Edits to a minibinder against CcmA

The target was the bacterial cell shape determination protein CcmA.

Target sequence: MFSKSSKSQRPVSPASATGAKKTPFSLIGGDVSITGDLSASVDLHIDGRIEGDITCAALVQGPDSHIMGHVIASSARLAGLVDGSITAEELTVESSARITGDVTYRRISIEPGSRIDGRLTHRDGEETPAAELKLITSDGAA

Starting binder sequence: SAYDMSADEVRKLFSQFGRIVDVYKNKRGNFNITYYKDFTKKSERKARKFAKEQGFEMNSFAPGTYFVYVKLRRLN

The predicted pose of the binder on its target:
């Protein structure tokens, strides 16, 4: 059965090394505990425990994961415990997620069963296009 | 300077460079500033110079369509 590379109907184990999907991502497995900040320019999948800030393009958090700190992503899909703040353009809070802290978002999807204990703040990103040419702090004459 | 500034103080000082979505201060005294996309390259250059004068190294990251993320890290 291998996990030695032969089955295309293999289990969905991310640890398998057999040339499966080529979507770039970095995986932090469930037995990993990190104290410190993480930055990634690609997708970041976290099943473990992080104490610190996370900055990435897309975050996928597993249900047994615990993040303590600030999560900053363009897209975040959360299924575990988050204690801190979240800032994302697109946020999906899955039914197993438990979030304590403030959440700032442009678009949010909250599945039944999830819990969010904190302030939710919506920010519309459309304010950007007009301001580029009109009023910027120092030179926004037009 | 970077001496124990609050997130509110950072918001006040850095709003001159663009409209701010959010500011959070982490446990190490570093800041995460989120700007709307009106934070241009010109604004980024001015903000980086200002941040250095305040004792921070600045990095920016814009992975999406609507926001620009800026991290201020203490130089010392």
């Amino acid at each position: 059965m291998f996990s030695k590379s032969s089955k295309s109907q293999r289990p969905v184990s991310p640890a398998s090394a057999t040339g499966a999907k080529k979507t770039p991502f970095s995986l932090i497995g469930g037995d990993v505990s990190i104290t410190g900040d993480l930055s990634a320019s690609v997708d970041l999948h976290i099943d473990g425990r992080i104490e610190g800030d996370i900055t990435c393009a897309a975050l996928v958090q597993g249900p047994d994961s615990h993040i303590m700190g600030h999560v900053i992503a363009s897209s975040a899909r959360l299924a575990g415990l988050v204690d801190g703040s979240i800032t994302a353009e697109e946020l999906t809070v899955e039914s197993s997620a438990r979030i304590t802290g403030d959440v700032t978002y442009r678009r949010i999807s909250i599945e039944p069963g999830s819990r969010i204990d904190g302030r939710l703040t919506h920010r519309d990103g459309e304010e950007t296009p007009a301001a580029e040419l009109k009023l910027i702090t120092s030179d926004g004459a037009a | 300077s970077a001496y124990d500034m609050s997130a509110d103080e950072v918001r006040k000082l850095f709003s001159q460079f663009g409209r701010i979505v959010d500011v959070y201060k982490n446990k190490r005294g570093n800041f995460n500033i989120t700007y709307y996309k009106d934070f241009t390259k010109k604004s980024e250059r001015k903000a980086r110079k200002f941040a250095k004068e305040q004792g921070f190294e600045m990095n920016s990251f814009a992975p999406g369509t609507y926001f620009v993320y800026v991290k201020l890290r203490r130089l010392n």

All structures and outcomes here were predicted by computation, and none was tested experimentally.

The first round gave the binder asparagine in place of both Phe17 and Tyr24, lysine in place of Asn26 and serine in place of Lys46. Predicted binding was far weaker, and the variant could not be placed reliably on the target. In the binder's first strand, Tyr24 had rested on target His70 and Ser85, and Asn26 had hydrogen-bonded to target Asp53. The other positions lay in helices without steady target contacts, so the strand edits seemed likelier causes, though none was isolated. The starting design remained the template for further edits.

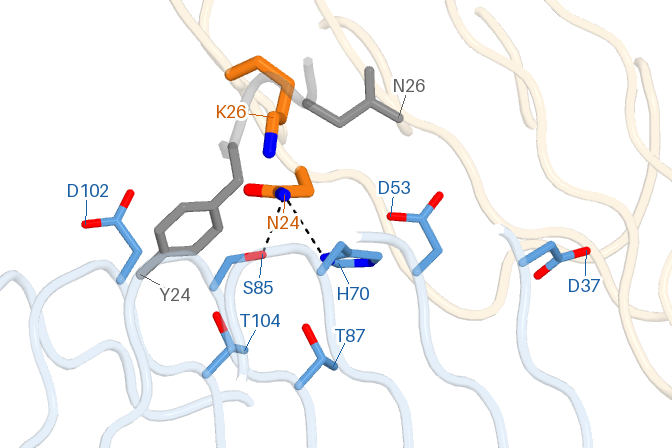
Asparagine in place of Tyr24 and lysine in place of Asn26 near target Asp53, His70 and Ser85, with old side chains gray, new ones orange and target residues blue. Each close-up shows one of several predicted models, with close polar atoms joined by dashes; the discussion ignores those that don't recur across predictions.

With isoleucine in place of Tyr66's neighbor Phe67, in the binder's fourth strand, the design ranked far lower. The phenylalanine had lain against target Glu89 and made a backbone hydrogen bond to it, whereas the variant had no dependable binding position. A branched side chain may have fitted poorly where a flat ring had sat.

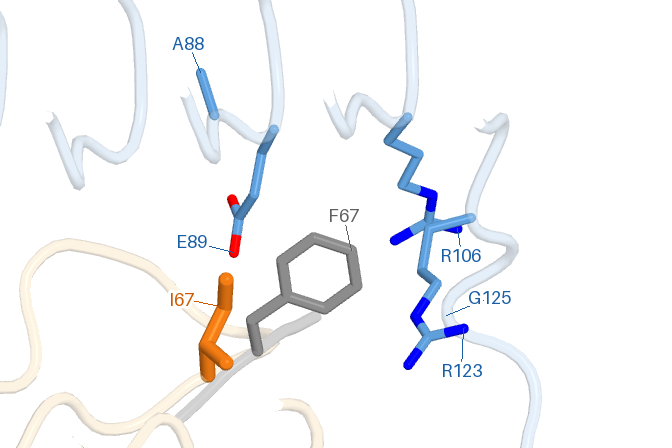
Isoleucine in place of Phe67, near target Ala88, Glu89 and Arg106.

Round three put valine in place of Phe61 in the third strand, and computed binding went down. The ring had covered target Ser41, Thr55, Cys56 and Ala57, but valine reached only Thr55, and binder Pro63 lost its contacts with target Ala57 and Ser74. New hydrogen bonds elsewhere apparently did not make up for the lost packing.

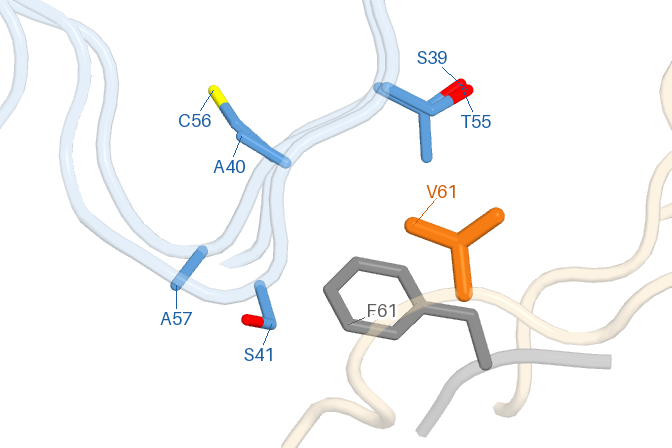
Valine in place of Phe61, beside target Ser41, Thr55, Cys56 and Ala57.

Next came serine in place of Lys42, leucine in place of Lys46, phenylalanine in place of Tyr66 and asparagine in place of Arg73. The set was computed to be strongly unfavorable. Positions 42 and 46, in the second helix, had no steady target contact before or after, and Arg73 had only grazed target Asp37. Phe66 kept the tyrosine's contacts with target Glu89, Arg106 and Gly125 and added Glu126. The contacts did not explain the drop.

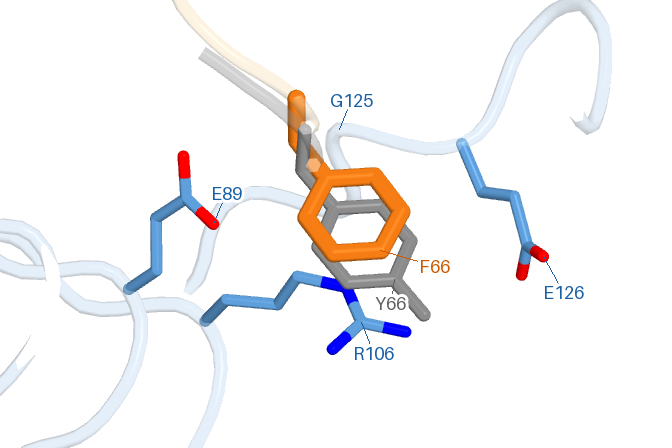
Phenylalanine in place of Tyr66, with target Glu89, Arg106, Gly125 and Glu126.

Arginine in place of Tyr36, in the second strand, made predicted binding much weaker. The tyrosine had lain against target Gly125, and the variant's placement was uncertain. Glycine leaves its backbone exposed for a ring to cover, a job that a flexible, charged side chain may have done poorly.

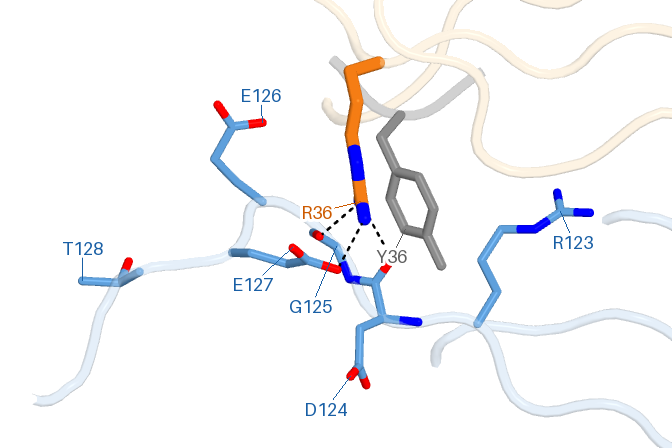
Arginine in place of Tyr36, beside the target loop from Arg123 to Thr128.

Phenylalanine in place of Tyr69, in the fourth strand, made predicted binding stronger. Removing the hydroxyl cost a hydrogen bond to the backbone of target Ala73, but the ring stayed against Ile72 and Ala73 and now reached Ser74. Binder Asp22 also gained packing and a hydrogen bond with target Thr87. The largely nonpolar patch under the ring may have suited a side chain with no hydroxyl to accommodate. This design became the template.

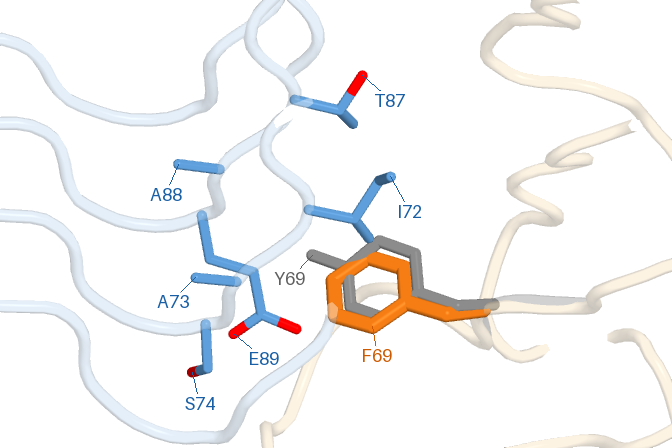
Phenylalanine in place of Tyr69, beside target Ile72, Ala73 and Ser74.

Round seven combined serine in place of Asn26, methionine in place of Asn32 and isoleucine in place of both Tyr36 and Tyr66. Computed binding went down sharply. Both asparagines' hydrogen bonds to target Asp53 disappeared, although Met32 lay against target His70 and Ile72. Position 36 lost touch with target Arg123, position 66 with target Gly125, and binder Lys25 lost its backbone hydrogen bond to target His70. Any of these losses could have contributed.

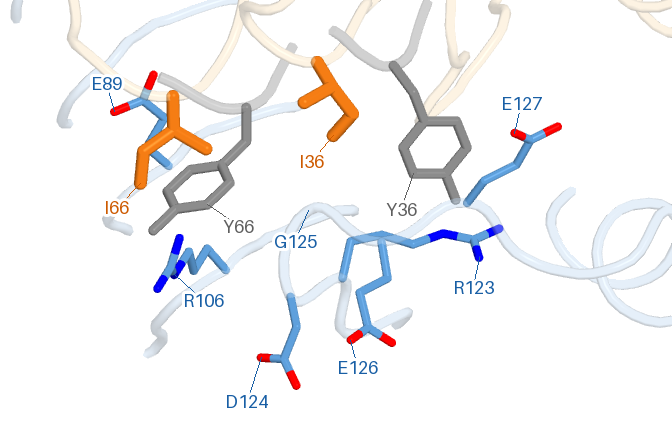
Isoleucine in place of Tyr36 and Tyr66, near target Glu89, Arg106, Arg123 and Gly125.

A variant with glutamine in place of Val21, isoleucine in place of Asn32, aspartate in place of Phe61 and tyrosine in place of Phe67 was expected to be a much weaker binder. No reliable complex emerged. In the template, these positions had met target Arg123, Asp53, Thr55 and Glu89, respectively. Putting a charge where Phe61 had covered uncharged residues was a plausible cause, but the edits could not be separated.

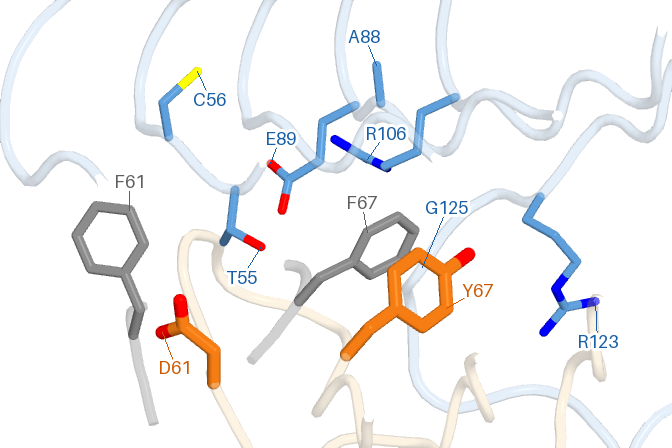
Tyrosine in place of Phe67 and aspartate in place of Phe61, with target Thr55, Cys56, Glu89 and Arg106.

Round nine brought arginine in place of Tyr24, asparagine in place of Thr65, tyrosine in place of Phe67 and alanine in place of Arg73. The design ranked higher and became the template, with all four edits joining Phe69. Arg24 still lay along target His70 and Ser85, while its charged tip added a salt bridge to Asp102. Tyr67 kept the contacts with target Glu89, touched Ala88 and hydrogen-bonded to the backbones of Arg106 and Arg123. Position 65 retained its backbone bond to Glu89, position 73 still had no steady contact, and binder Asp22 lost its bond to target Thr104 and its packing with Thr87. Arg24 and Tyr67 were the likeliest contributors, though neither was tried alone.

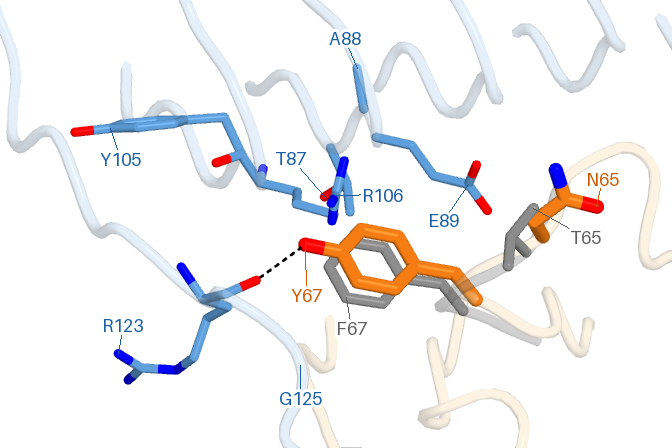
Tyrosine in place of Phe67 and asparagine in place of Thr65, near target Ala88, Glu89, Arg106 and Arg123.

The following round put isoleucine in place of Val21, glutamine in place of Arg24, serine in place of Asn32 and aspartate in place of Asn65. Together they were computed to be highly unfavorable. Ile21 gained a backbone hydrogen bond to target Arg123, but Gln24 lacked the salt bridge to target Asp102 and Ser32 the bond to target Asp53. Asp65 only brushed target Glu89, perhaps because the like charges repelled.

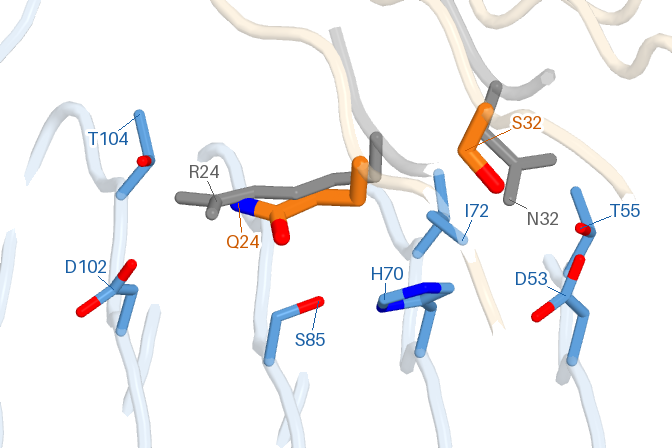
Glutamine in place of Arg24 and serine in place of Asn32, with target Asp53, His70, Ile72 and Asp102.

With alanine in place of Gly64, in a binder loop, the design ranked lower. Alanine settled against target Ser74 and Glu89, which glycine had hardly reached, so lost contact was not the explanation. The loop may have needed a backbone shape that glycine adopts more easily.

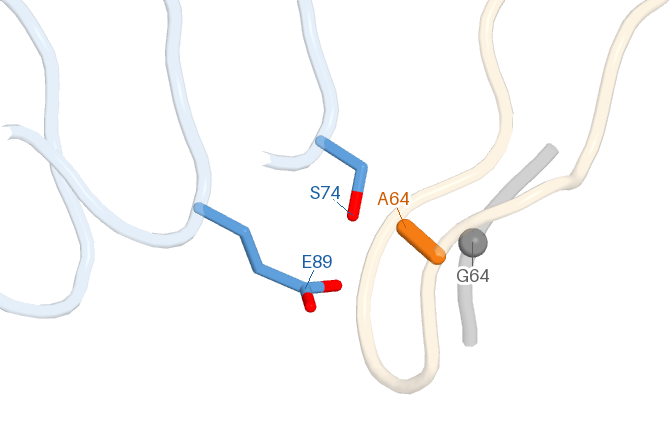
Alanine in place of Gly64, beside target Ser74 and Glu89.

Round twelve tried asparagine in place of Arg24, threonine in place of Asp38, glutamine in place of Tyr67 and histidine in place of Lys71. Predicted binding was far weaker, with no trustworthy arrangement of the chains. Asp38 had only skimmed target Thr128. Removing the Tyr67 ring and the binder's salt-bridge partners for target Asp102 and Asp37 probably mattered more.

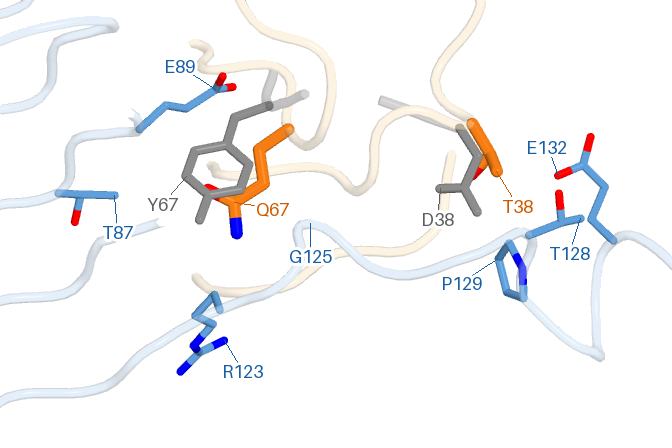
Glutamine in place of Tyr67 and threonine in place of Asp38, near target Glu89, Arg123 and Thr128.

Alanine in place of Asn32, in the second strand, sent computed binding steeply down and left the binder's position unresolved. The asparagine had hydrogen-bonded to target Asp53 while leaning on Ile72. A methyl group could not make that bond and presumably offered little packing.

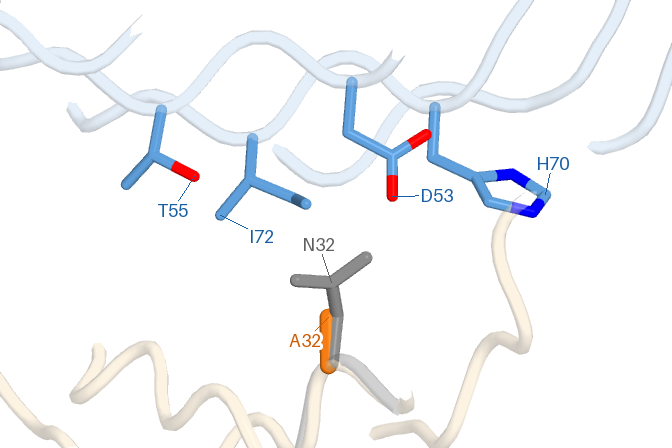
Alanine in place of Asn32, overlaid on the template's pose near target Asp53 and Ile72.

Isoleucine in place of the same Asn32 ranked lower than the template, though less severely than alanine. It touched target Asp53 and Ile72 without the hydrogen bond, while binder Tyr36 gained a bond to the backbone of target Asp124. Bulk appeared to replace only part of what the amide had supplied.

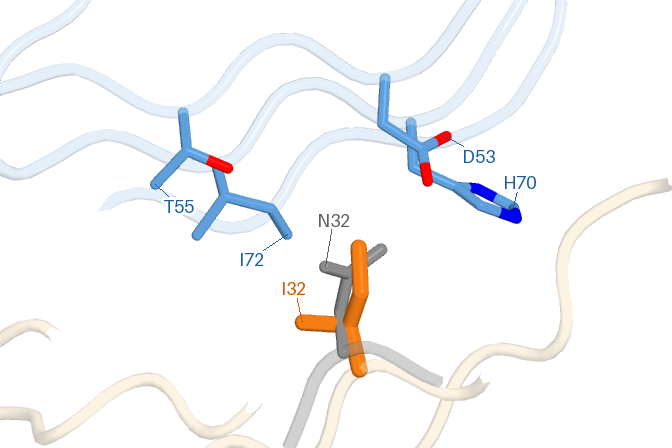
Isoleucine in place of Asn32, with target Asp53, Thr55, His70 and Ile72.

In round fifteen, alanine in place of Asn65 was computed to be very unfavorable. This loop position kept its backbone bond to target Glu89, so nothing local explained the result. Farther away, binder Asp22 and Lys25 lost their hydrogen bonds to target Thr87 and His70, and binder Arg24 drew away from target Ser85, suggesting a shift in the first strand's seating.

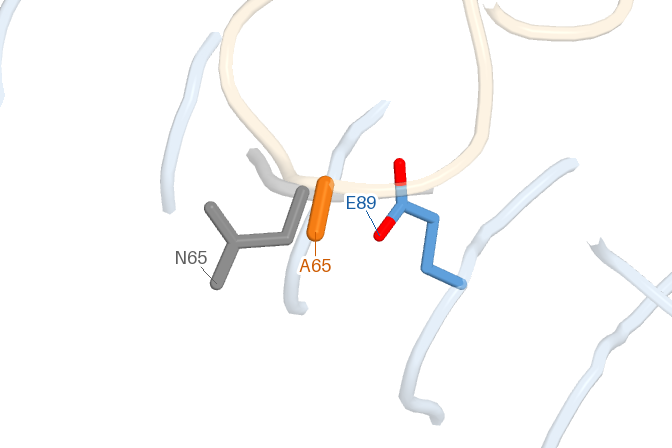
Alanine in place of Asn65, beside target Glu89.

Histidine in place of Tyr66 left predicted binding about the same, and the template was kept. The smaller ring preserved the packing against target Glu89 and Arg106, and the backbone bond to Glu89 held. New hydrogen bonds, from His66 to target Arg106 and from binder Arg19 to the backbone of target Gly125, brought no clear benefit.

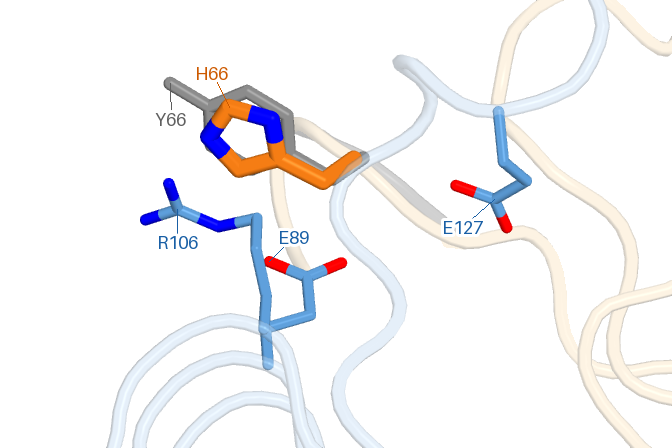
Histidine in place of Tyr66, near target Glu89, Arg106 and Glu127.

The best design overall came from round nine and carried Arg24, Asn65, Tyr67, Phe69 and Ala73. It ranked far higher than the start, and its interface was predicted with confidence.

Final binder sequence: SAYDMSADEVRKLFSQFGRIVDVRKNKRGNFNITYYKDFTKKSERKARKFAKEQGFEMNSFAPGNYYVFVKLARLN

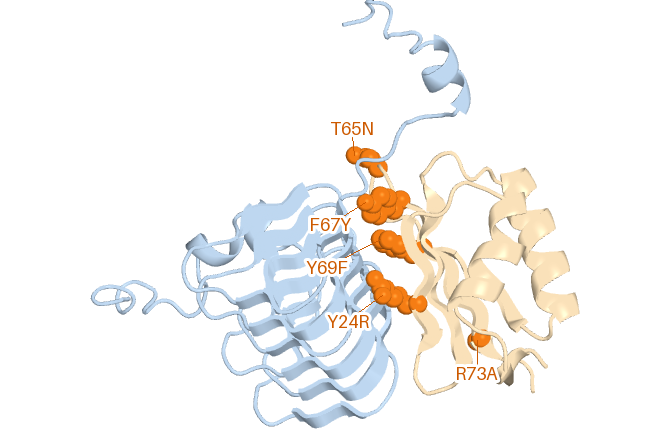
The final complex, with the target pale blue, the binder pale orange and side chains that differ from the start as orange spheres.

The predictions favored a binder with rings at several sites: Phe61 over target Thr55 to Ala57, Phe69 over Ile72 to Ser74, Tyr36 by Gly125, and tyrosine or histidine at 66 by Glu89 and Arg106. They also favored asparagine at binder position 32, bonding to target Asp53 alongside binder Asn26. Binder Arg24, paired with target Asp102, and Tyr67, bonded to the target backbone, were favored as part of a group of edits, while binder Arg28 and Lys71 supplied salt bridges to target Asp37. The edits to avoid, by these predictions, were trading the rings at 36, 61 or 67 for nonaromatic side chains, removing the amide at 32, and putting alanine in place of Gly64 or Asn65, even where local contacts survived.